Side-chain replacements in a nanobody against COP9 signalosome subunit 9

The target is Saccharomyces COP9 signalosome complex subunit 9: MREETIRALEEPHKYHYKAEWLESKDLDERQLFEIFAFGNIKDVPEDTTLTSSMRSKLEKLTLITLSETYNELTYENIRKQCQIEDNSIIENHLIQLQDIFKVEIDSVNLSIIFLKRLDCRDVYCNERELVVIENPRVTKECLVNNLRKWKIKLKQDILDQSK

The starting nanobody, numbered sequentially along the chain, is: QVQLQESGGGLVQAGDSLRLSCTTSGSTSSIKLTGWFRQAPGEEREFGASITRDNLINYADSVKGRFTISRDNAKNTVYLQMNSLKAEDTAVYYCAAGYDMFNPDEEFMEYWGQGTQVTVSS

Predicted starting complex, target first:
Amino acid sequence: MREETIRALEEPHKYHYKAEWLESKDLDERQLFEIFAFGNIKDVPEDTTLTSSMRSKLEKLTLITLSETYNELTYENIRKQCQIEDNSIIENHLIQLQDIFKVEIDSVNLSIIFLKRLDCRDVYCNERELVVIENPRVTKECLVNNLRKWKIKLKQDILDQSK
Amino acid sequence: QVQLQESGGGLVQAGDSLRLSCTTSGSTSSIKLTGWFRQAPGEEREFGASITRDNLINYADSVKGRFTISRDNAKNTVYLQMNSLKAEDTAVYYCAAGYDMFNPDEEFMEYWGQGTQVTVSS
């Protein structure tokens, strides 16, 4: 794996990997960029080795994905979903993610409340075939556009057959 | 392959409580998320609440604090406890299930129940 790829996957405050995924030519690098763009820690194949910095990044990326769906998460929720052993690691991640979201810590309920979103994860829109991620998160806009393309293709196929 | 059956709807007075039940049967191993949606007459169906297998819970702002979603795995049942009901809660309530815990939106629900009517008189 190229040093440039390792540096990108470990780069502090870099949370968007769609451009690298689209431009990647090596299959192993393409798979890693796909995971870092659209996936989470649980999507890493068993035979894939991550540096500690890459793993830390993917924990943060997984936390960003959770924050896009859930307005409040307990520390236990985050430990389980991000595969983090220690709450202090979660709190360090939250500090590093201040450019992505603003949070409030509820010490009584041991939970994190997401107050404001400043950025989000990459959105998959069928730009390139996925090889690792099975169920990518798709926006309503992407879903509508895909259905529109399918409708156009179907109409054309019917017209081509009516001769 | 997966069937959802709602129950517990009915006619109640404003301020009353109701508990809806959604029982799941069939090939449920792929289900990661169960949710409740509602549709008032002449309106779009809207999200109410959802719960995952790992007990991650999401509520719409309009019901937060009044409604509680929970589950009983032994009975394959998800409950919606509705307290302090208002006339604007009158709707058909639908149970839905999907396999993507990160997408509780209607578009990502694969299985739907038939719905149960809740009517709240003022």
């Amino acid at each position: 794996m190229r040093e440039e790829t390792i540096r990108a996957l470990e780069e502090p405050h870099k949370y968007h990997y769609k451009a690298e995924w689209l431009e990647s030519k090596d299959l192993d690098e393409r798979q890693l960029f796909e995971i870092f763009a659209f996936g989470n820690i649980k999507d890493v194949p068993e035979d894939t080795t991550l540096t500690s910095s890459m793993r830390s990044k993917l924990e943060k990326l997984t936390l960003i994905t959770l924050s896009e769906t859930y307005n409040e998460l307990t520390y236990e929720n985050i430990r389980k979903q991000c595969q983090i052993e220690d709450n202090s690691i979660i709190e360090n991640h939250l500090i590093q993610l201040q450019d992505i979201f603003k949070v409030e810590i509820d010490s009584v309920n041991l939970s994190i409340i997401f107050l404001k979103r400043l950025d989000c994860r990459d959105v998959y829109c069928n730009e390139r075939e996925l090889v690792v991620i099975e169920n990518p998160r798709v926006t309503k806009e992407c879903l509508v556009n895909n259905l529109r393309k399918w409708k156009i293709k179907l109409k054309q196929d019917i017209l081509d057959q009516s001769k | 392959q997966v069937q959802l059956q709602e129950s517990g709807g009915g006619l109640v007075q404003a301020g009353d409580s109701l508990r809806l039940s959604c029982t799941t049967s069939g090939s449920t191993s792929s289900i990661k998320l169960t949710g409740w949606f509602r549709q008032a007459p002449g309106e779009e169906r809207e999200f109410g609440a959802s719960i995952t297998r790992d007990n991650l819970i999401n509520y719409a702002d309009s019901v937060k604090g009044r409604f509680t979603i929970s589950r009983d795995n032994a009975k394959n049942t998800v409950y919606l406890q509705m307290n302090s009901l208002k006339a604007e809660d009158t709707a058909v309530y639908y149970c839905a299930a999907g396999y993507d815990m990160f997408n509780p939106d209607e578009e990502f629900m694969e299985y739907w129940g038939q719905g149960t009517q809740v009517t709240v008189s003022s």

All structures and binding changes here are computational predictions, and none has been checked by measurement.

Round 1. A quick pass on p.Phe102Tyr with p.Asn103Gln, in the binder's CDR3, predicts that they help binding. Tyr102 keeps the old ring's packing against target Thr65 and Leu66, along with the backbone hydrogen bond to Thr69, and now also rests against target Arg137. Gln103 only grazes target Arg137 and Val138, while binder Glu107 loses contact with target Leu143. The added aromatic contact may explain the gain, though neither replacement is tested alone. Both enter the baseline.

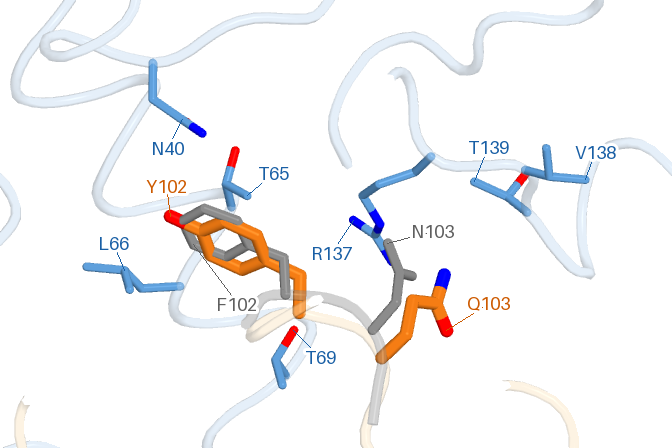
p.Phe102Tyr and p.Asn103Gln near target Thr65, Leu66, Thr69, Arg137 and Val138, with old side chains gray, new ones orange and target residues blue. In every panel, a dashed line is a polar contact in that particular model; the text counts only contacts that most of the models share.

Round 2. Should p.Leu56Pro and p.Phe108Tyr be adopted, the target is expected to be held far more weakly. In the baseline, Leu56 of CDR2 nestles among target Tyr70, Leu73, Asn77 and Gln81, whereas Phe108 of CDR3 just brushes target Val138. The variant cannot be placed reliably. Proline plausibly removes leucine's packing and distorts the loop, but the tyrosine may contribute too. Neither is kept.

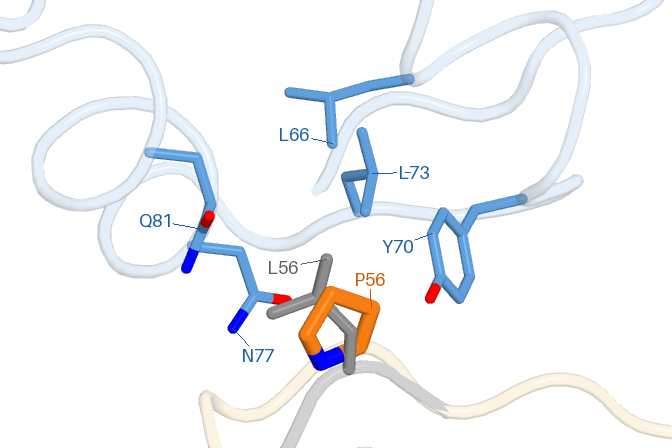
p.Leu56Pro, laid onto the earlier design's pose, beside target Tyr70, Leu73, Asn77 and Gln81.

Round 3. The mutant with p.Asp54Glu and p.Asp100Asn is classified by prediction as affinity-enhancing. The longer acid at CDR2 position 54 switches its salt bridge from target Lys80 to Lys42 and still hydrogen-bonds to Gln81. In CDR3, Asp100 has no steady partner, but Asn100 bonds to the backbone of target Asn135, perhaps because an amide can donate a hydrogen bond where a carboxylate cannot. Binder Tyr102 trades packing for a backbone hydrogen bond at target Arg137, and binder Gln103 now lies against that arginine and bonds to the backbone of target Val138. Both replacements carry forward.

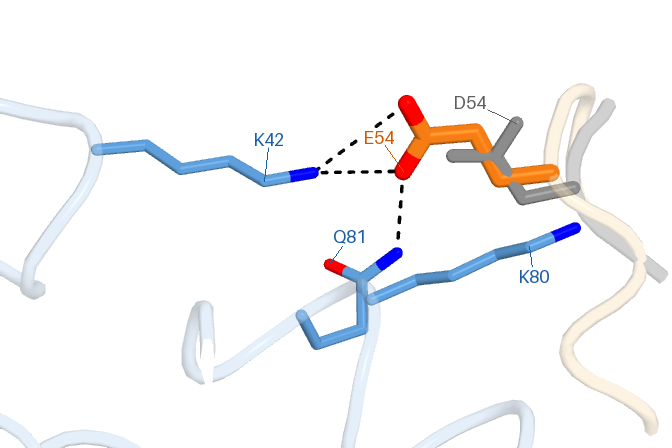
p.Asp54Glu with target Lys42, Lys80 and Gln81.

Round 4. On a quick computed pass, p.Thr52Ile with p.Gln103Trp seems to hurt binding badly. Binder Thr52 only skims target Tyr70, but binder Gln103 engages target Arg137 and the Val138 backbone. No dependable bound model emerges, so it is only an inference that tryptophan is too bulky there, and the isoleucine may share the blame. The baseline stands.

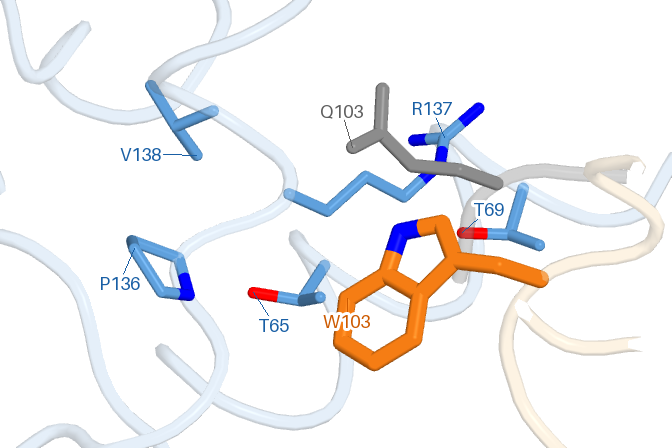
p.Gln103Trp near target Pro136, Arg137 and Val138.

Round 5. With p.Glu54Asp and p.Asn55Asp adopted, the target is predicted to be held about equally tightly. The binder's shorter Asp54 still pairs with target Lys42, though it drops the hydrogen bond to Gln81, and position 55 hardly meets target Asn77 in either form. Binder Leu56 and Phe108 lose packing against target Leu73 and Leu143, respectively. The contacts do not explain why these losses cost so little. The baseline is unchanged.

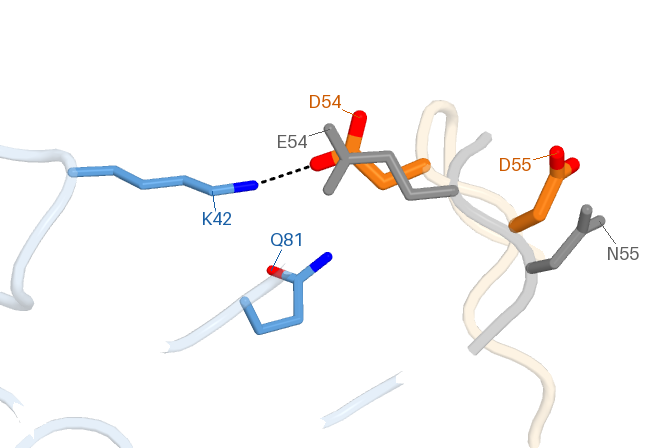
p.Glu54Asp and p.Asn55Asp with target Lys42 and Gln81.

Round 6. The mutant is p.Pro104Ile, and its predicted classification is affinity-enhancing. Both residues lean on target Thr69 from the middle of CDR3, so the new contacts appear elsewhere. Binder Asn100 adds packing against target Asn135 and a hydrogen bond to the Pro136 backbone, and binder Tyr102 regains its packing against target Arg137. Releasing proline's backbone constraint may let the loop settle while a branched side chain still covers the threonine. Ile104 joins the baseline.

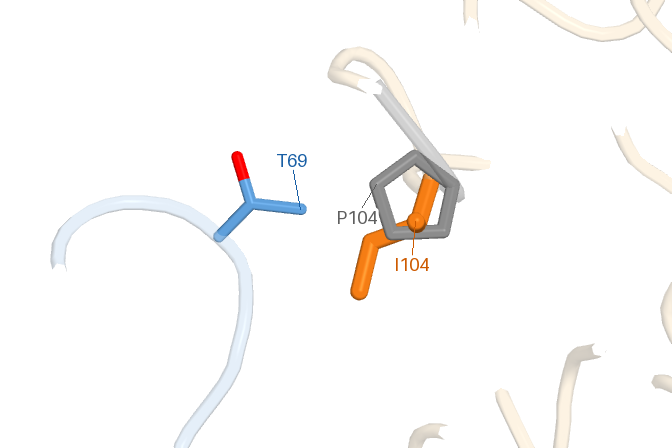
p.Pro104Ile beside target Thr69.

Round 7. A quick pass on p.Asn58Gly with p.Glu107Pro predicts that they hurt binding. Asn58 of CDR2 hydrogen-bonds to the backbone of target Thr69 and lies against Tyr70, of which glycine retains only a faint touch on the tyrosine. In CDR3, proline gives up Glu107's packing and salt bridge with target Lys140. Binder Tyr102 also loses its bond to target Asn40 and its packing against Arg137. Either site could be responsible, and both replacements are dropped.

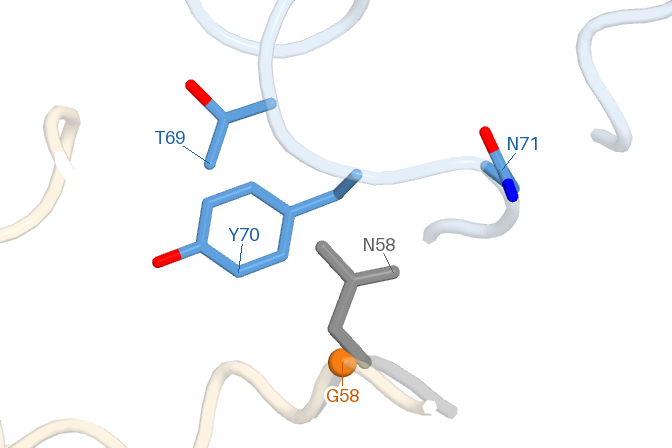
p.Asn58Gly with target Thr69, Tyr70 and Asn71.

Round 8. Should p.Thr52Asp and p.Asn58Asp be adopted, the predicted hold on the target becomes far weaker. Both original CDR2 residues sit against target Tyr70, and Asn58 also bonds to the target backbone. The variant has no trustworthy placement, but putting carboxylates beside an aromatic ring, and near each other, probably carries a steep cost in desolvation and repulsion. The baseline stays.

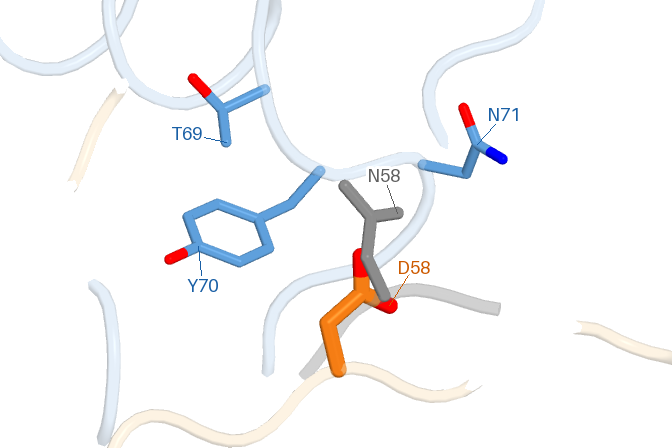
p.Asn58Asp near target Thr69, Tyr70 and Asn71.

Round 9. The p.Ser30Arg mutant is computed to be roughly affinity-neutral. This CDR1 position makes no lasting target contact as either serine or arginine. Even a long, charged side chain apparently finds no partner from here, and Ser30 is retained.

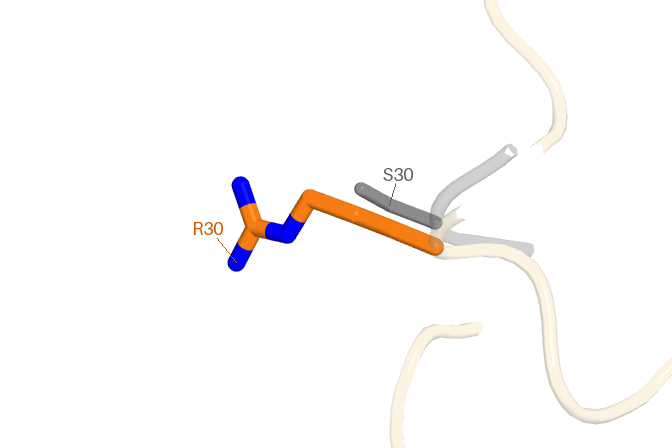
p.Ser30Arg, with no target residue close enough to be drawn.

Round 10. In a quick modelling pass, p.Leu56Trp with p.Ile104Leu seems to hurt binding severely. The baseline fits Leu56 among target Tyr70, Leu73, Asn77 and Gln81, and Ile104 against target Thr69. The variant yields no convincing complex to compare. An indole may overfill the leucine's site, although the altered branching at position 104 cannot be cleared. Neither carries forward.

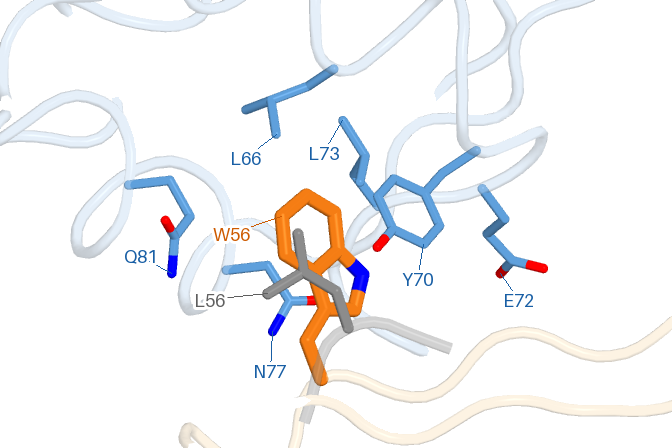
p.Leu56Trp among target Tyr70, Leu73, Asn77 and Gln81.

Round 11. If p.Asn58Gly and p.Gln103Met are adopted, the target is expected to be held more weakly. Binder Gly58 again forfeits the bond to the target's Thr69 backbone and most of the Tyr70 contact. Binder Met103 lies against target Arg137 and Val138 but lacks glutamine's hydrogen bond to the Val138 backbone. Extra nonpolar contact seems not to repay the loss of these amides, and the baseline keeps both of them.

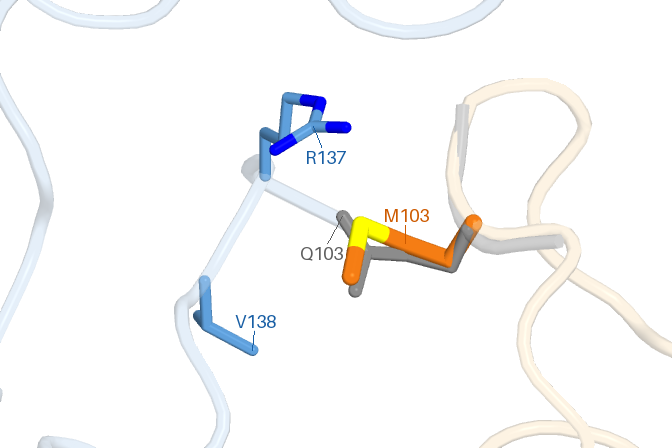
p.Gln103Met beside target Arg137 and Val138.

Round 12. For the mutant carrying p.Asn100Thr and p.Asp105Ser, the predicted class is affinity-reducing. Binder Thr100 scarcely reaches target Asn135 and makes neither of asparagine's bonds to the Asn135 and Pro136 backbone. Binder Ser105 loses the aspartate's contact with target Lys140. Binder Met101 gains packing against target Gln81, while Tyr102 loses its packing against target Arg137. CDR3 appears to loosen along this stretch of the target, and the pair is set aside.

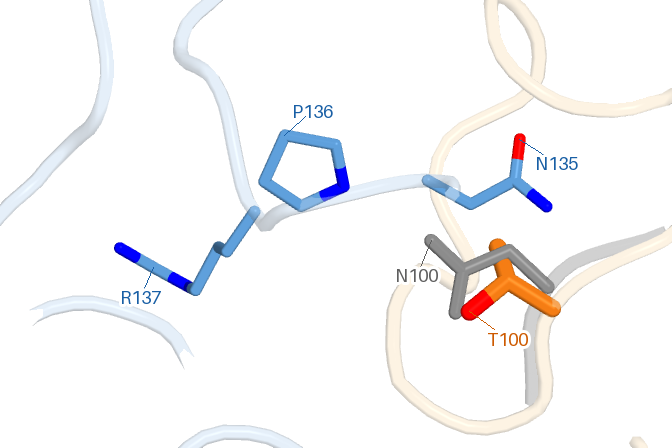
p.Asn100Thr with target Asn135, Pro136 and Arg137.

Round 13. A quick pass on p.Asn58Asp alone predicts that it hurts binding greatly. Aspartate is nearly the same shape as asparagine, yet the hydrogen bond to the target's Thr69 backbone and the packing against Tyr70 both disappear. Binder Tyr102 also stops packing against target Arg137. The likely reason is that the target backbone needs a donor here and receives a charged acceptor. This replacement could by itself account for round 8. Asn58 stays.

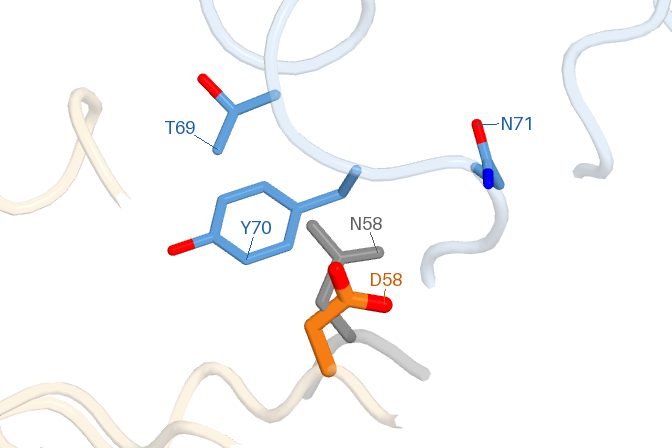
p.Asn58Asp beside target Thr69, Tyr70 and Asn71.

Round 14. Should p.Gln103Glu and p.Ile104Val be adopted, the modelled grip on the target weakens. Binder Glu103 still rests on target Arg137 but no longer bonds to the Val138 backbone, which again suggests a missing amide donor. The binder's smaller Val104 hardly reaches target Thr69, and Tyr102 loses packing against target Arg137. The effects cannot be separated, and neither replacement is kept.

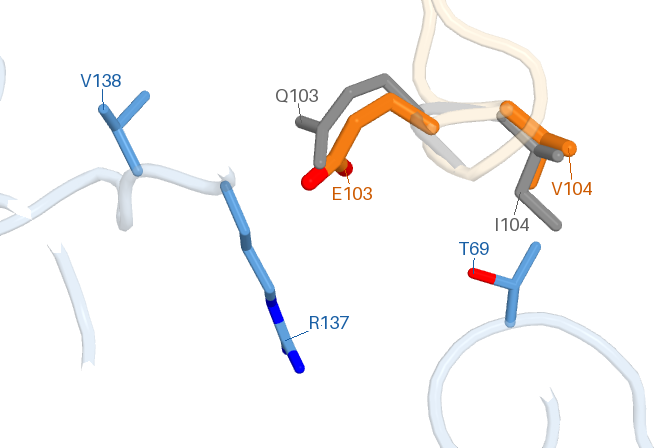
p.Gln103Glu and p.Ile104Val with target Thr69, Arg137 and Val138.

Round 15. The mutant combining p.Asn100Val and p.Glu107Ile is classified by prediction as affinity-reducing. Binder Val100 stays against target Asn135, and Ile107 against target Lys140, but the backbone hydrogen bonds and the salt bridge are gone. Binder Tyr102 also loses its hydrogen bonds to target Asn40 and Arg137. Packing alone seems insufficient at one or both sites, so the baseline holds.

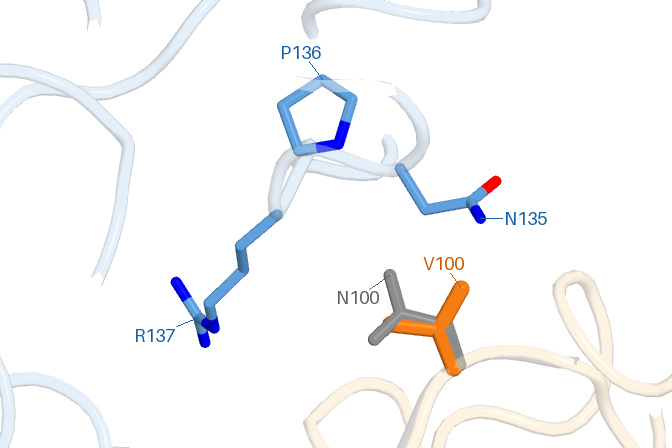
p.Asn100Val near target Asn135, Pro136 and Arg137.

Round 16. On a quick computed pass, p.Thr52Ser with p.Asn55Lys seems to hurt binding. Without threonine's methyl group, binder position 52 only grazes target Tyr70, and Lys55 gives up even the faint contact with target Asn77. Over in CDR3, Asn100 loses its packing against target Asn135 and its bond to Pro136, and Tyr102 its bond to target Asn40. Thinner packing in CDR2 may shift the whole binder, though the new charge could also matter. Both are discarded.

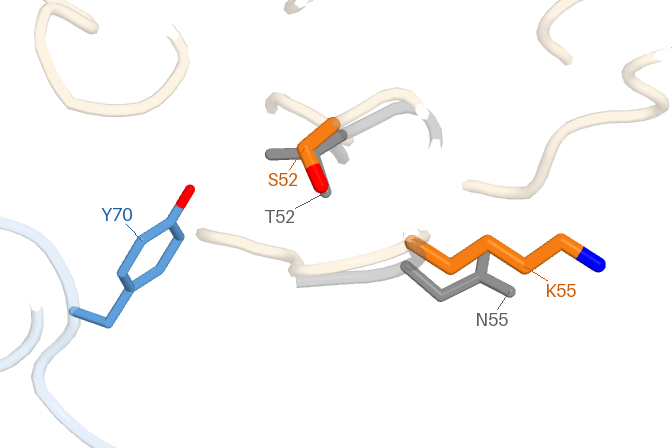
p.Thr52Ser and p.Asn55Lys with target Tyr70.

Round 17. With p.Tyr102Glu and p.Phe108Tyr adopted, the target is predicted to be held far more weakly. Binder Glu102 preserves contact with target Thr65 and the backbone bond to Thr69, but abandons Asn40 and Arg137. Binder Tyr108 stays against target Leu143 and swaps packing at Val138 for a hydrogen bond to its backbone. Binder Asn100 also stops packing against target Asn135. Losing the ring at 102 looks the likelier cause, although Tyr108 also appears in round 2. The baseline is retained.

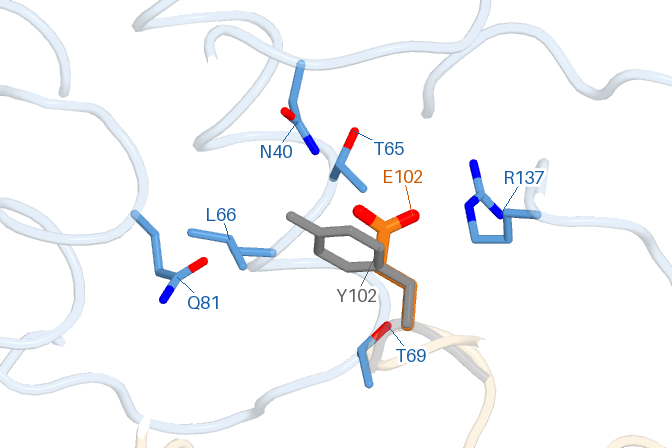
p.Tyr102Glu among target Asn40, Thr65, Thr69 and Arg137.

Round 18. The mutant with p.Gln103Asn and p.Glu107Leu is computed to be about affinity-neutral. Binder Asn103 gives up packing against target Arg137 but keeps the bond to the Val138 backbone. Binder Leu107 lies along target Lys140 without a salt bridge, and Tyr102 loses its backbone bond to target Arg137. The salt bridge thus looks dispensable, which points toward positions 58 and 100 in rounds 7 and 15 without proving it. The baseline does not change.

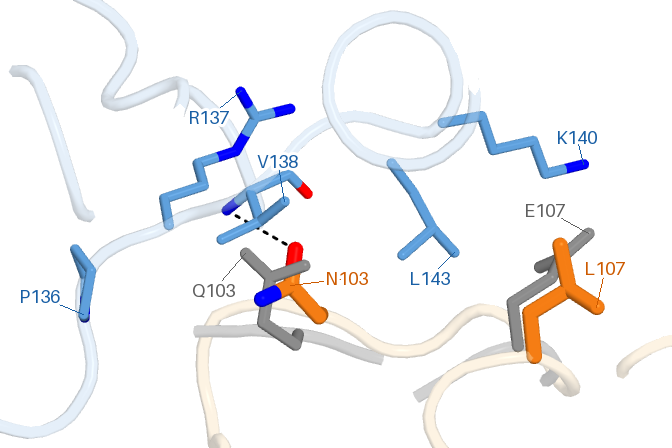
p.Gln103Asn and p.Glu107Leu with target Arg137, Val138, Lys140 and Leu143.

The best design overall is the baseline from round 6: QVQLQESGGGLVQAGDSLRLSCTTSGSTSSIKLTGWFRQAPGEEREFGASITRENLINYADSVKGRFTISRDNAKNTVYLQMNSLKAEDTAVYYCAAGYNMYQIDEEFMEYWGQGTQVTVSS

It carries p.Asp54Glu, p.Asp100Asn, p.Phe102Tyr, p.Asn103Gln and p.Pro104Ile. It is predicted to bind far better than the starting nanobody, with moderate confidence in the modelled interface.

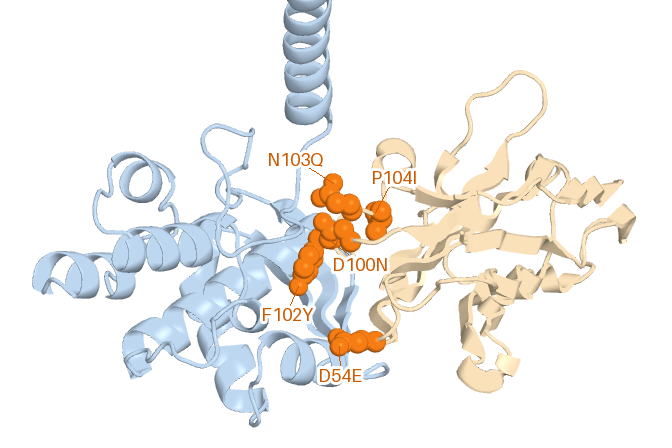
The whole final complex, with the target pale blue, the binder pale orange and side chains that differ from the start as orange spheres.

The predictions favor a binder that offers neutral amides to this target's backbone. The clearest case is Asn58 at target Thr69. Paired replacements also support Asn100 at target Asn135 and Pro136, and glutamine or asparagine at 103 for target Val138. Around these, the favored packing comes from Thr52 and Leu56 at target Tyr70, Tyr102 between target Asn40, Thr65 and Arg137, and isoleucine in place of proline at 104, over target Thr69.

Either acid seems acceptable at binder position 54, facing target Lys42, while position 107 appears to tolerate leucine and position 30 arginine. The model also has binder Met101 bonding through its backbone to target Tyr70, framework Lys64 pairing with target Glu72, Asp105 against target Lys140, and Phe108 against target Val138 and Leu143, though none is tested alone.

Above all, the predictions argue against aspartate at binder position 58. With less certainty, since the changes come in pairs, they also disfavor removing the amides at 58, 100 or 103, placing proline or tryptophan at 56, shrinking 52 or 104, and exchanging the ring at 102 for an acid.